Interviewer: What is the target, and where does the binder sit?

Designer: It is a PPC domain-containing protein from Actinomycetota, possibly just one domain of it. The binder, a nanobody, is modelled on a site spanning a helix, several strands and nearby loops. All structures and binding outcomes here are computed predictions, not assay measurements.

Interviewer: The target sequence is: MKVHRYQPGSIHLIRADAGDDLVGFITRYAADNGIKAAWFTYLGAVQFASLRYYDQISREYRDFTIDQRLEILSGVGNVSLLHGEPFVHTHAVLADADGHAFGGHVNTGSIVWALEIRLEEFSGDPPARLFDEPTGLSLWGDDGPEA

The starting nanobody is: QVQLVESGGGPVEAGGSLRLSCAASGRTFDLYIIAWFRQAPGKEREFLSVLFGITGSSSIADSVKGRFTMSRDPAKITVYLQMNGLKPEDTAVYYCAAAEYDPFVPPDDPSGYQDWGQGTQVTVSS

Predicted structure:
């Protein structure tokens, strides 16, 4: 178990533009505003989804795309540090015109049609991600200093 | 994928400077991580620097910190490695490498980069 405790920081209500890269937009926003620790949720629509699945047996990512316009029913993610950079980790549930749902880890290449984000910034030392041998994932490491 | 072309290498006297360039073939680096590596004869590729295309920030390996800096052009189609205070030990083939943004790729591991330039020779005479 790894625990990071924070005081609340600013809440940001953010709208991206059509054509923005979903992950790239949030990552750039975090970097430009010095945001290194945050939780966010979003909704909207994409023109194209680029998604990822982690195979827990092979410990490899499987990338896949959905080349169609989709509703973002629910998106959730966080900002932390990976290799000293703001890293956006986000998953979404997306739906087609018939209401069939898809989802996964959201990669770069997911192109926004509409995107509305609530981001809650945390005050304190940001969590840094380190390789976790039991899972093969880059996960939050040991506790930072108290805020 | 991007095609990468390095330039700016050549002979230089010890204590001199060179600026290497790495150009993408008609594409921007704004969704990529871009790194400089070098390889001296009989040695493995050594990580020198990385630029994170989304943020524009860069990191320099400790072995060359204070002498080398990395930057990019405003159009985000070229990255540069400014090399100052060159030593004979800096003689190597210098490569740029790129990967699409994948935050799980260690920036100093050459196996994480899909696209490589052909390299440019830097020769530092004493």

Numbering is sequential along each chain, with no antibody scheme, and each variant is compared with the reference, the best design so far. What does I54V do in the binder's CDR2?

Designer: It ranks worse. I54 rests against G24 and T27 of the target helix, with a backbone hydrogen bond to R28. Valine gives no reliable pose, perhaps because it is too short to fill that space.

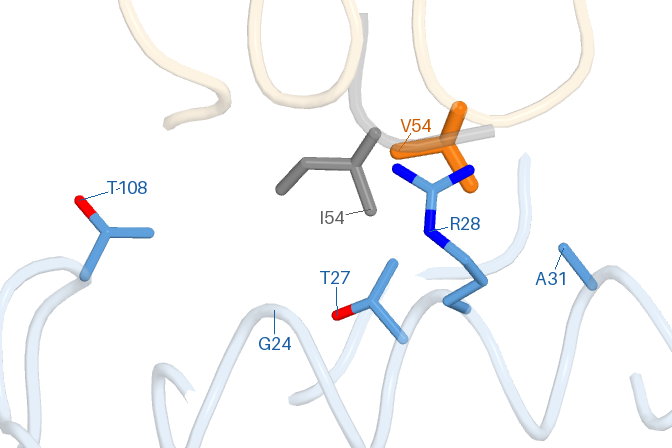
I54V beside target G24, T27 and R28, with the old side chain gray, the new one orange and target residues blue. In every panel, a dashed line is a polar contact in that particular model; only those that persist from model to model count as bonds in the text.

Interviewer: And T55N+F104D?

Designer: This variant underperforms in silico. Binder T55 touches target A31 and hydrogen-bonds to E85, while F104, in CDR3, lies against target Y61, H105 and S138. The variant finds no convincing placement. Putting a charge where a ring packed may be costly, but either mutation could be responsible.

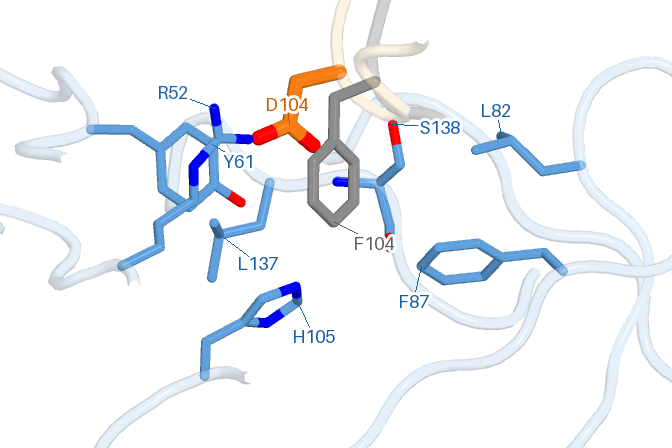
F104D laid onto the reference pose, near target Y61, H105 and S138.

Interviewer: What about Y101F in CDR3?

Designer: It ranks far better and becomes the reference. The tyrosine only grazes target P86 and F87, whereas phenylalanine settles against L82, E85 and F87. Without a hydroxyl to satisfy, the ring probably fits this largely hydrophobic patch more easily. Binder L31 also gains target T27, and I54 gains A31 and P86, though F104 loses H105.

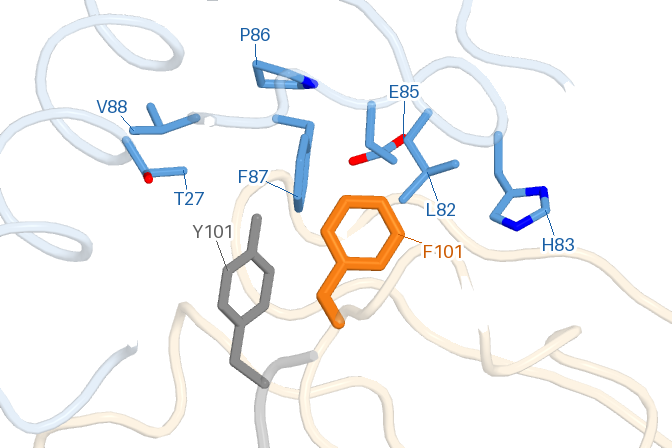
Y101F among target L82, E85, P86 and F87.

Interviewer: How does I54E fare?

Designer: It is expected to reduce affinity sharply. The isoleucine now contacts target T27, R28, A31 and P86, and glutamate yields no trustworthy pose. Despite the nearby arginine, this spot seems to want nonpolar bulk.

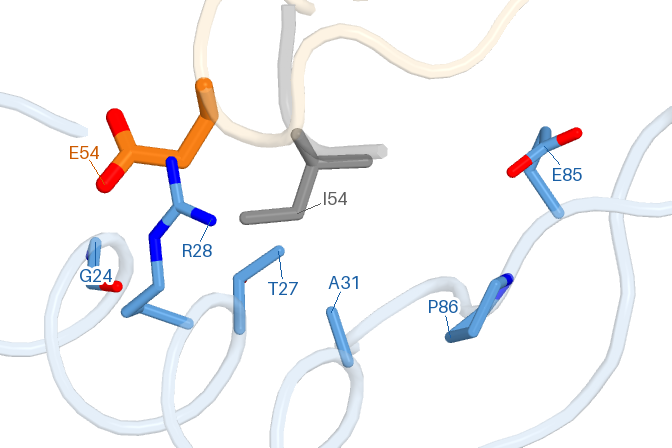
I54E near target T27, R28, A31 and P86.

Interviewer: And D102S in CDR3?

Designer: It ranks about the same, so D102 stays. The aspartate forms a salt bridge with target R52, while serine merely brushes L82 and F87. The bridge apparently adds little here, perhaps because pairing charges barely repays stripping away their water.

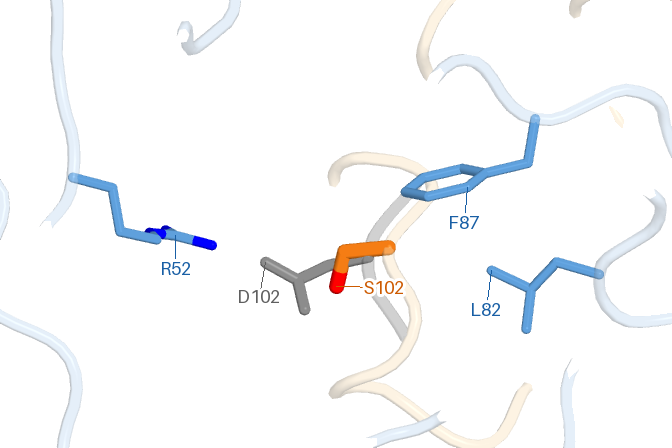
D102S with target R52, L82 and F87.

Interviewer: What happens with E100Q+P103E+F104V, all in CDR3?

Designer: The variant outperforms the reference in silico and replaces it. Binder position 100 trades a hydrogen bond to target T108 for bonds to R52 and N107. P103 touched L82 and F87, with a backbone bond to S138. E103 hydrogen-bonds to Y61, lies along Y61, F87, L137 and S138, and pairs backbone to backbone with S138, plausibly helped by the amide hydrogen that proline lacks. Position 104 keeps Y61 and swaps L137 for Y54.

Elsewhere, binder F101 gains target H83, D102 gains Y61, and L31 moves from G24, T27 and T108 to D21. No single mutation can take the credit.

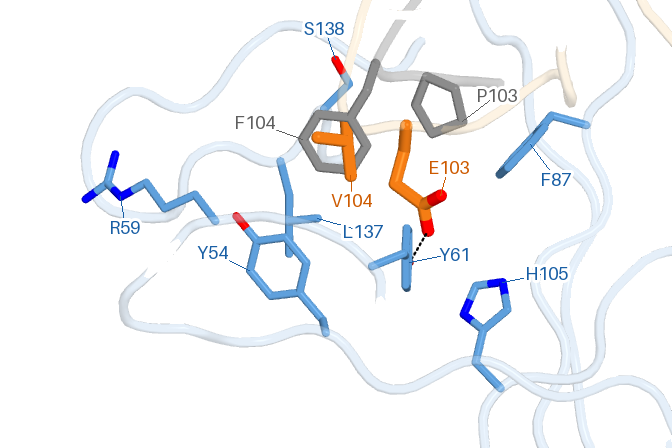
P103E+F104V near target Y54, Y61, F87, L137 and S138.

Interviewer: What about L31F+F52I, in CDR1 and CDR2?

Designer: That ranks far worse. Binder F31 adds target G24 and T108 to leucine's contact with D21, and position 52 stays on E85. However, binder T55 loses target P86, F101 loses H83 and D102 loses Y61. The reshaped side chains may disturb the fit of the other loops.

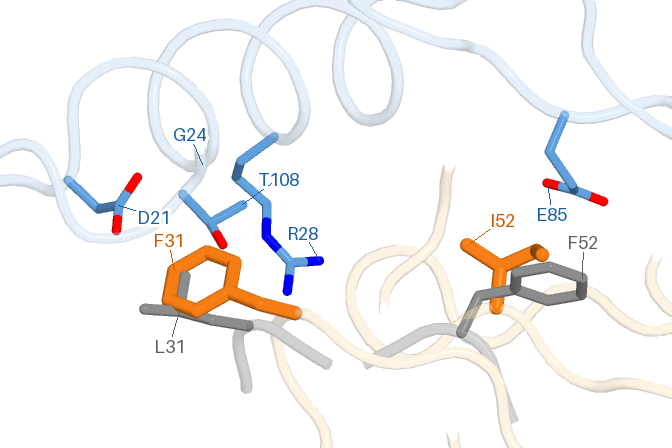
L31F+F52I with target D21, G24, E85 and T108.

Interviewer: And F52L+S57F+P106Q?

Designer: Affinity is expected to fall. Binder position 52 moves from target E85 to H83, and F57 cannot make serine's hydrogen bond to E85. Q106 reaches target F131, where proline just skimmed H83. Binder L31 shifts back along the helix, Q100 loses N107 and F101 loses H83. Loosening the hold on E85 is a possible cause, though nothing isolates it.

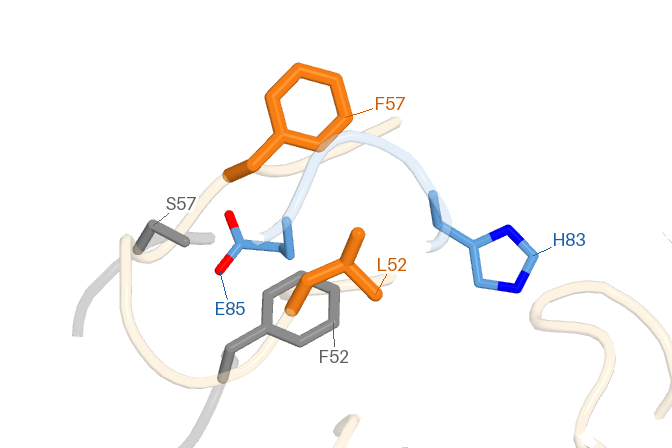
F52L+S57F beside target H83 and E85.

Interviewer: What does D30N+Y32L do in CDR1?

Designer: It ranks better, and both mutations join the reference. Binder D30 had a backbone hydrogen bond to target R28, but N30 makes no lasting contact, and neither residue at 32 does. The contacts don't explain the gain.

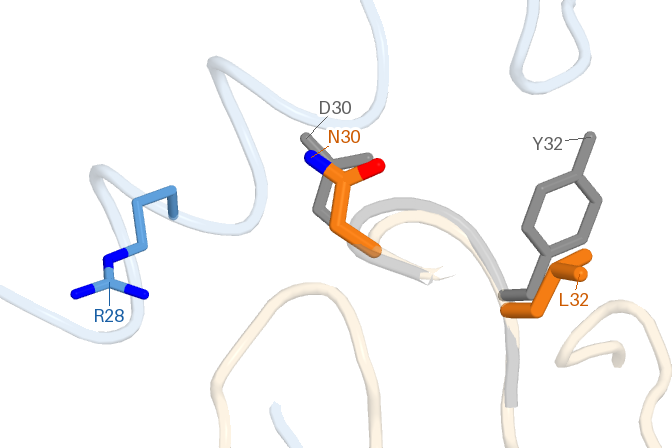
D30N+Y32L with target R28.

Interviewer: How about P106K in CDR3?

Designer: It underperforms badly in silico. The proline hardly touches target H83, yet lysine leaves no dependable pose. Proline restricts the backbone, so its role may be to shape the loop.

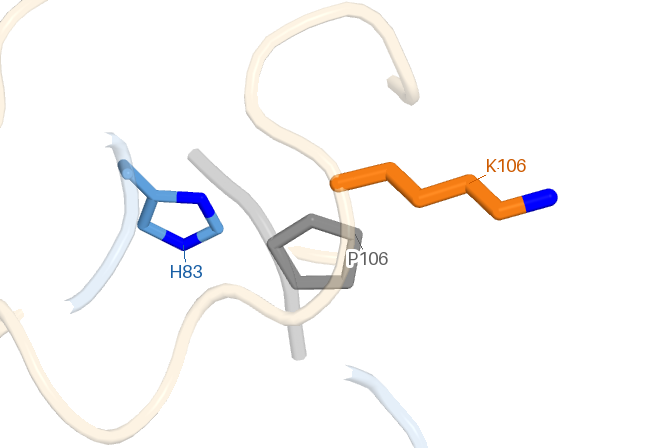
P106K near target H83.

Interviewer: And V104N?

Designer: This one ranks worse. Valine sits against the rings of target Y54 and Y61, but asparagine keeps only Y61, and binder Q100 loses its bond to R52. A polar amide probably suits those rings less than a hydrocarbon does.

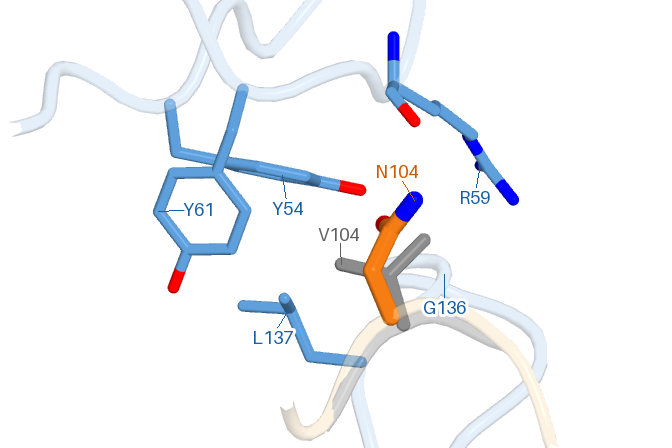
V104N beside target Y54 and Y61.

Interviewer: What comes of L31V+T55N+E103A?

Designer: A large drop in affinity is predicted, with no credible pose. In the reference, binder L31 touches target D21, T55 bonds to E85, and E103 lies between Y61 and S138. Alanine could keep the backbone pairing but not the side-chain bond to Y61. The blame can't be divided among the mutations.

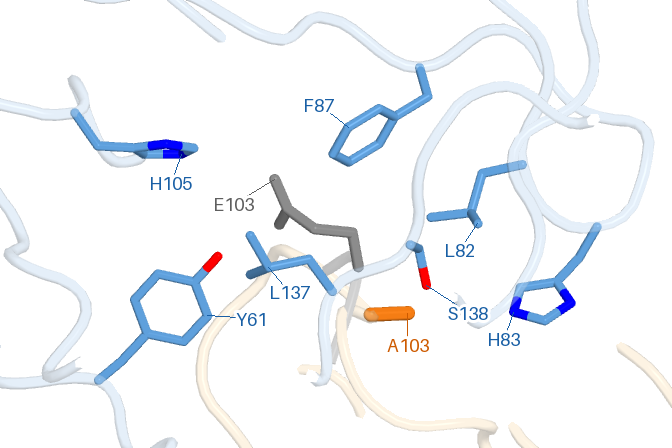
E103A with target Y61, F87, L137 and S138.

Interviewer: And L31K+Q100N?

Designer: The pair ranks far worse, and its placement is uncertain. Lysine might seem a natural partner for target D21, but it replaces a nonpolar contact. Asparagine may also be too short for glutamine's bonds to target R52 and N107.

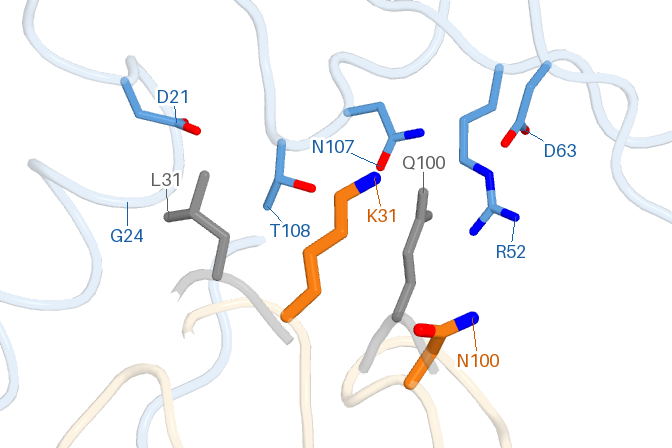
L31K+Q100N near target D21, R52 and N107.

Interviewer: What about L31S+F52Y+I54P?

Designer: It underperforms by a wide margin in silico, without a settled pose. Serine shrinks the side chain on target D21, tyrosine adds a hydroxyl near E85, and proline constrains the backbone that bonds to R28. Any of these could matter.

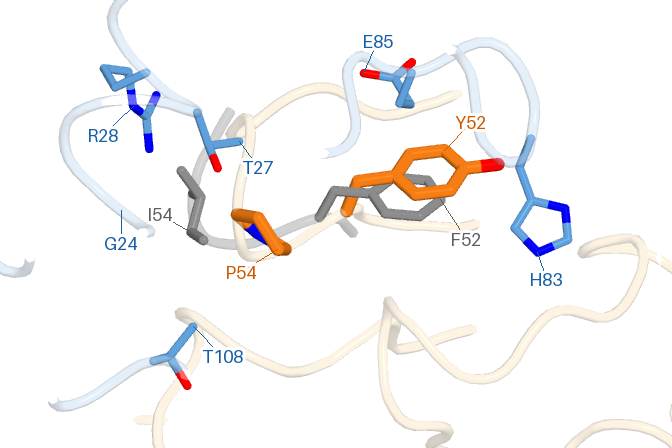
I54P+F52Y with target G24, T27, R28 and E85.

Interviewer: How does V104Q+G112S fare, in CDR3?

Designer: It is expected to reduce affinity. Binder Q104 hydrogen-bonds to the backbone of target R59 and G136 and touches Y61 and L137, but gives up Y54. Position 112 stays clear of the target. Binder Q100 loses R52, E103 loses its packing on Y61 and L137, and binder R72 comes near the like-charged target R28. The new bonds apparently don't repay those costs.

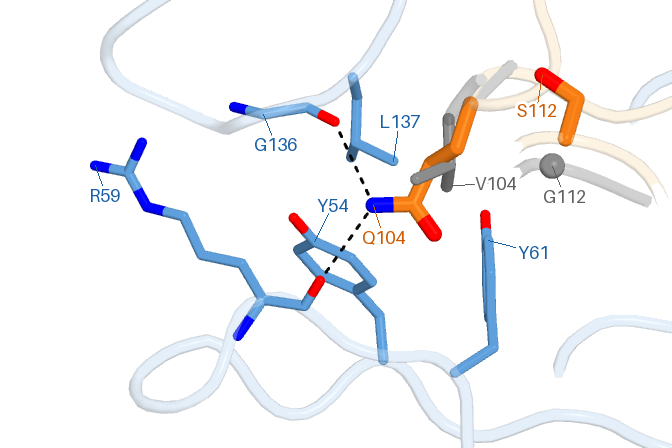
V104Q+G112S with target Y54, R59, Y61, G136 and L137.

Interviewer: And I54V+S57R+D102L?

Designer: It ranks far worse, and the pose shifts. Binder V54 keeps target T27 and the backbone bond to R28 but packs less widely. R57 turns the hydrogen bond with E85 into a salt bridge. L102 leaves R52 and Y61 for a backbone bond to H83, and E103 bridges to R52 instead. Binder Q100 loses R52, and F101 loses L82 and H83, which may outweigh the new charge pairs.

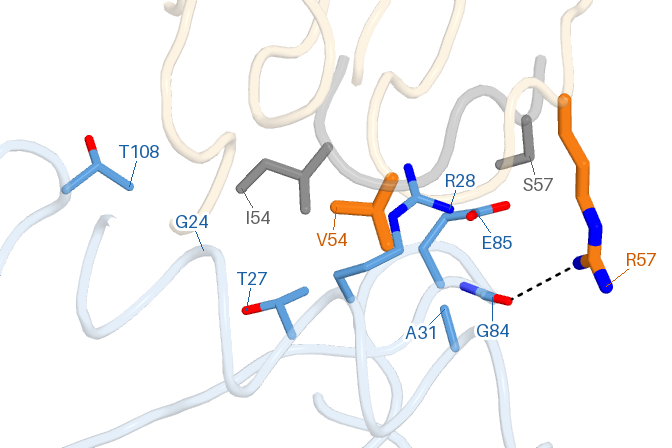
I54V+S57R near target G24, T27, R28 and E85.

Interviewer: What does S57T+F101I+D102S do?

Designer: It is predicted to weaken binding greatly, and the binder moves. T57 still bonds to target E85, but I101 leaves the patch around L82 and F87 for T27 and T108. S102 bonds to N107 instead of R52, while binder I54 loses G24, T55 loses A31 and Q100 loses R52. Since D102S alone was neutral in an earlier reference, losing the ring at 101 is the likeliest cause, though unproven.

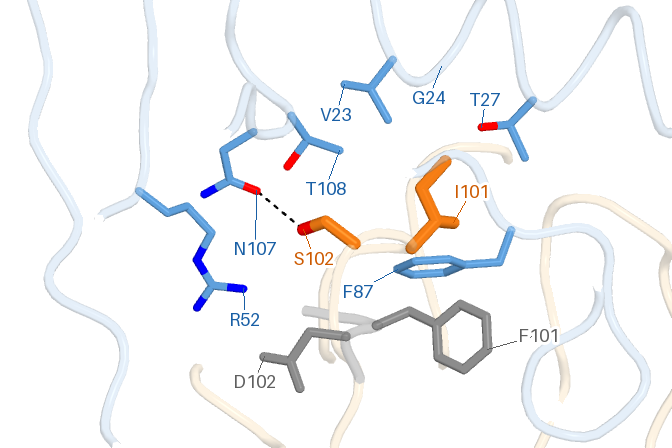
F101I+D102S with target T27, R52, F87, N107 and T108.

Interviewer: Which design is best overall?

Designer: The one carrying D30N+Y32L+E100Q+Y101F+P103E+F104V. It ranks far better than the start, and its predicted interface is moderately confident.

Its sequence is: QVQLVESGGGPVEAGGSLRLSCAASGRTFNLLIIAWFRQAPGKEREFLSVLFGITGSSSIADSVKGRFTMSRDPAKITVYLQMNGLKPEDTAVYYCAAAQFDEVVPPDDPSGYQDWGQGTQVTVSS

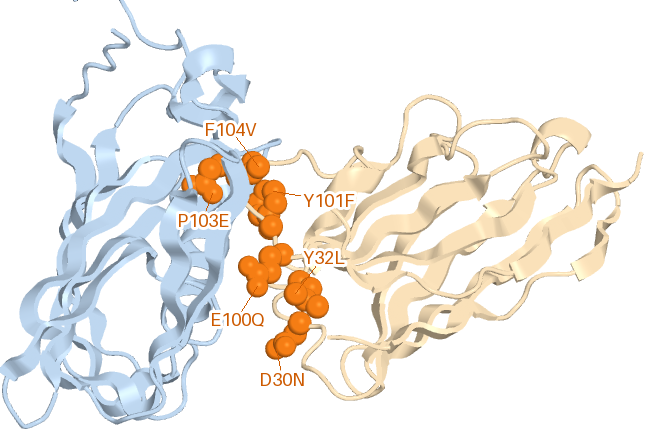
The final complex, with the target pale blue, the binder pale orange and side chains that differ from the start as orange spheres.

Interviewer: So what does this target want from a binder?

Designer: Most clearly, the predictions favor phenylalanine at binder 101, against target L82, H83, E85 and F87. They also favor isoleucine at 54 on the helix, a nonpolar side chain at 104 against Y54 and Y61, and proline at 106.

Other preferences rest on combined mutations and are less certain. These are Q100 reaching target R52 and N107, E103 engaging Y61 and S138, F52 with small hydroxyl side chains at 55 and 57 around E85, and L31 beside D21, with N30 and L32 flanking it. The salt bridge from D102 looks dispensable where it is changed alone.

The predictions argue against shortening or charging 54, making 104 polar, putting lysine at 106, and buying new polar contacts at the cost of existing packing.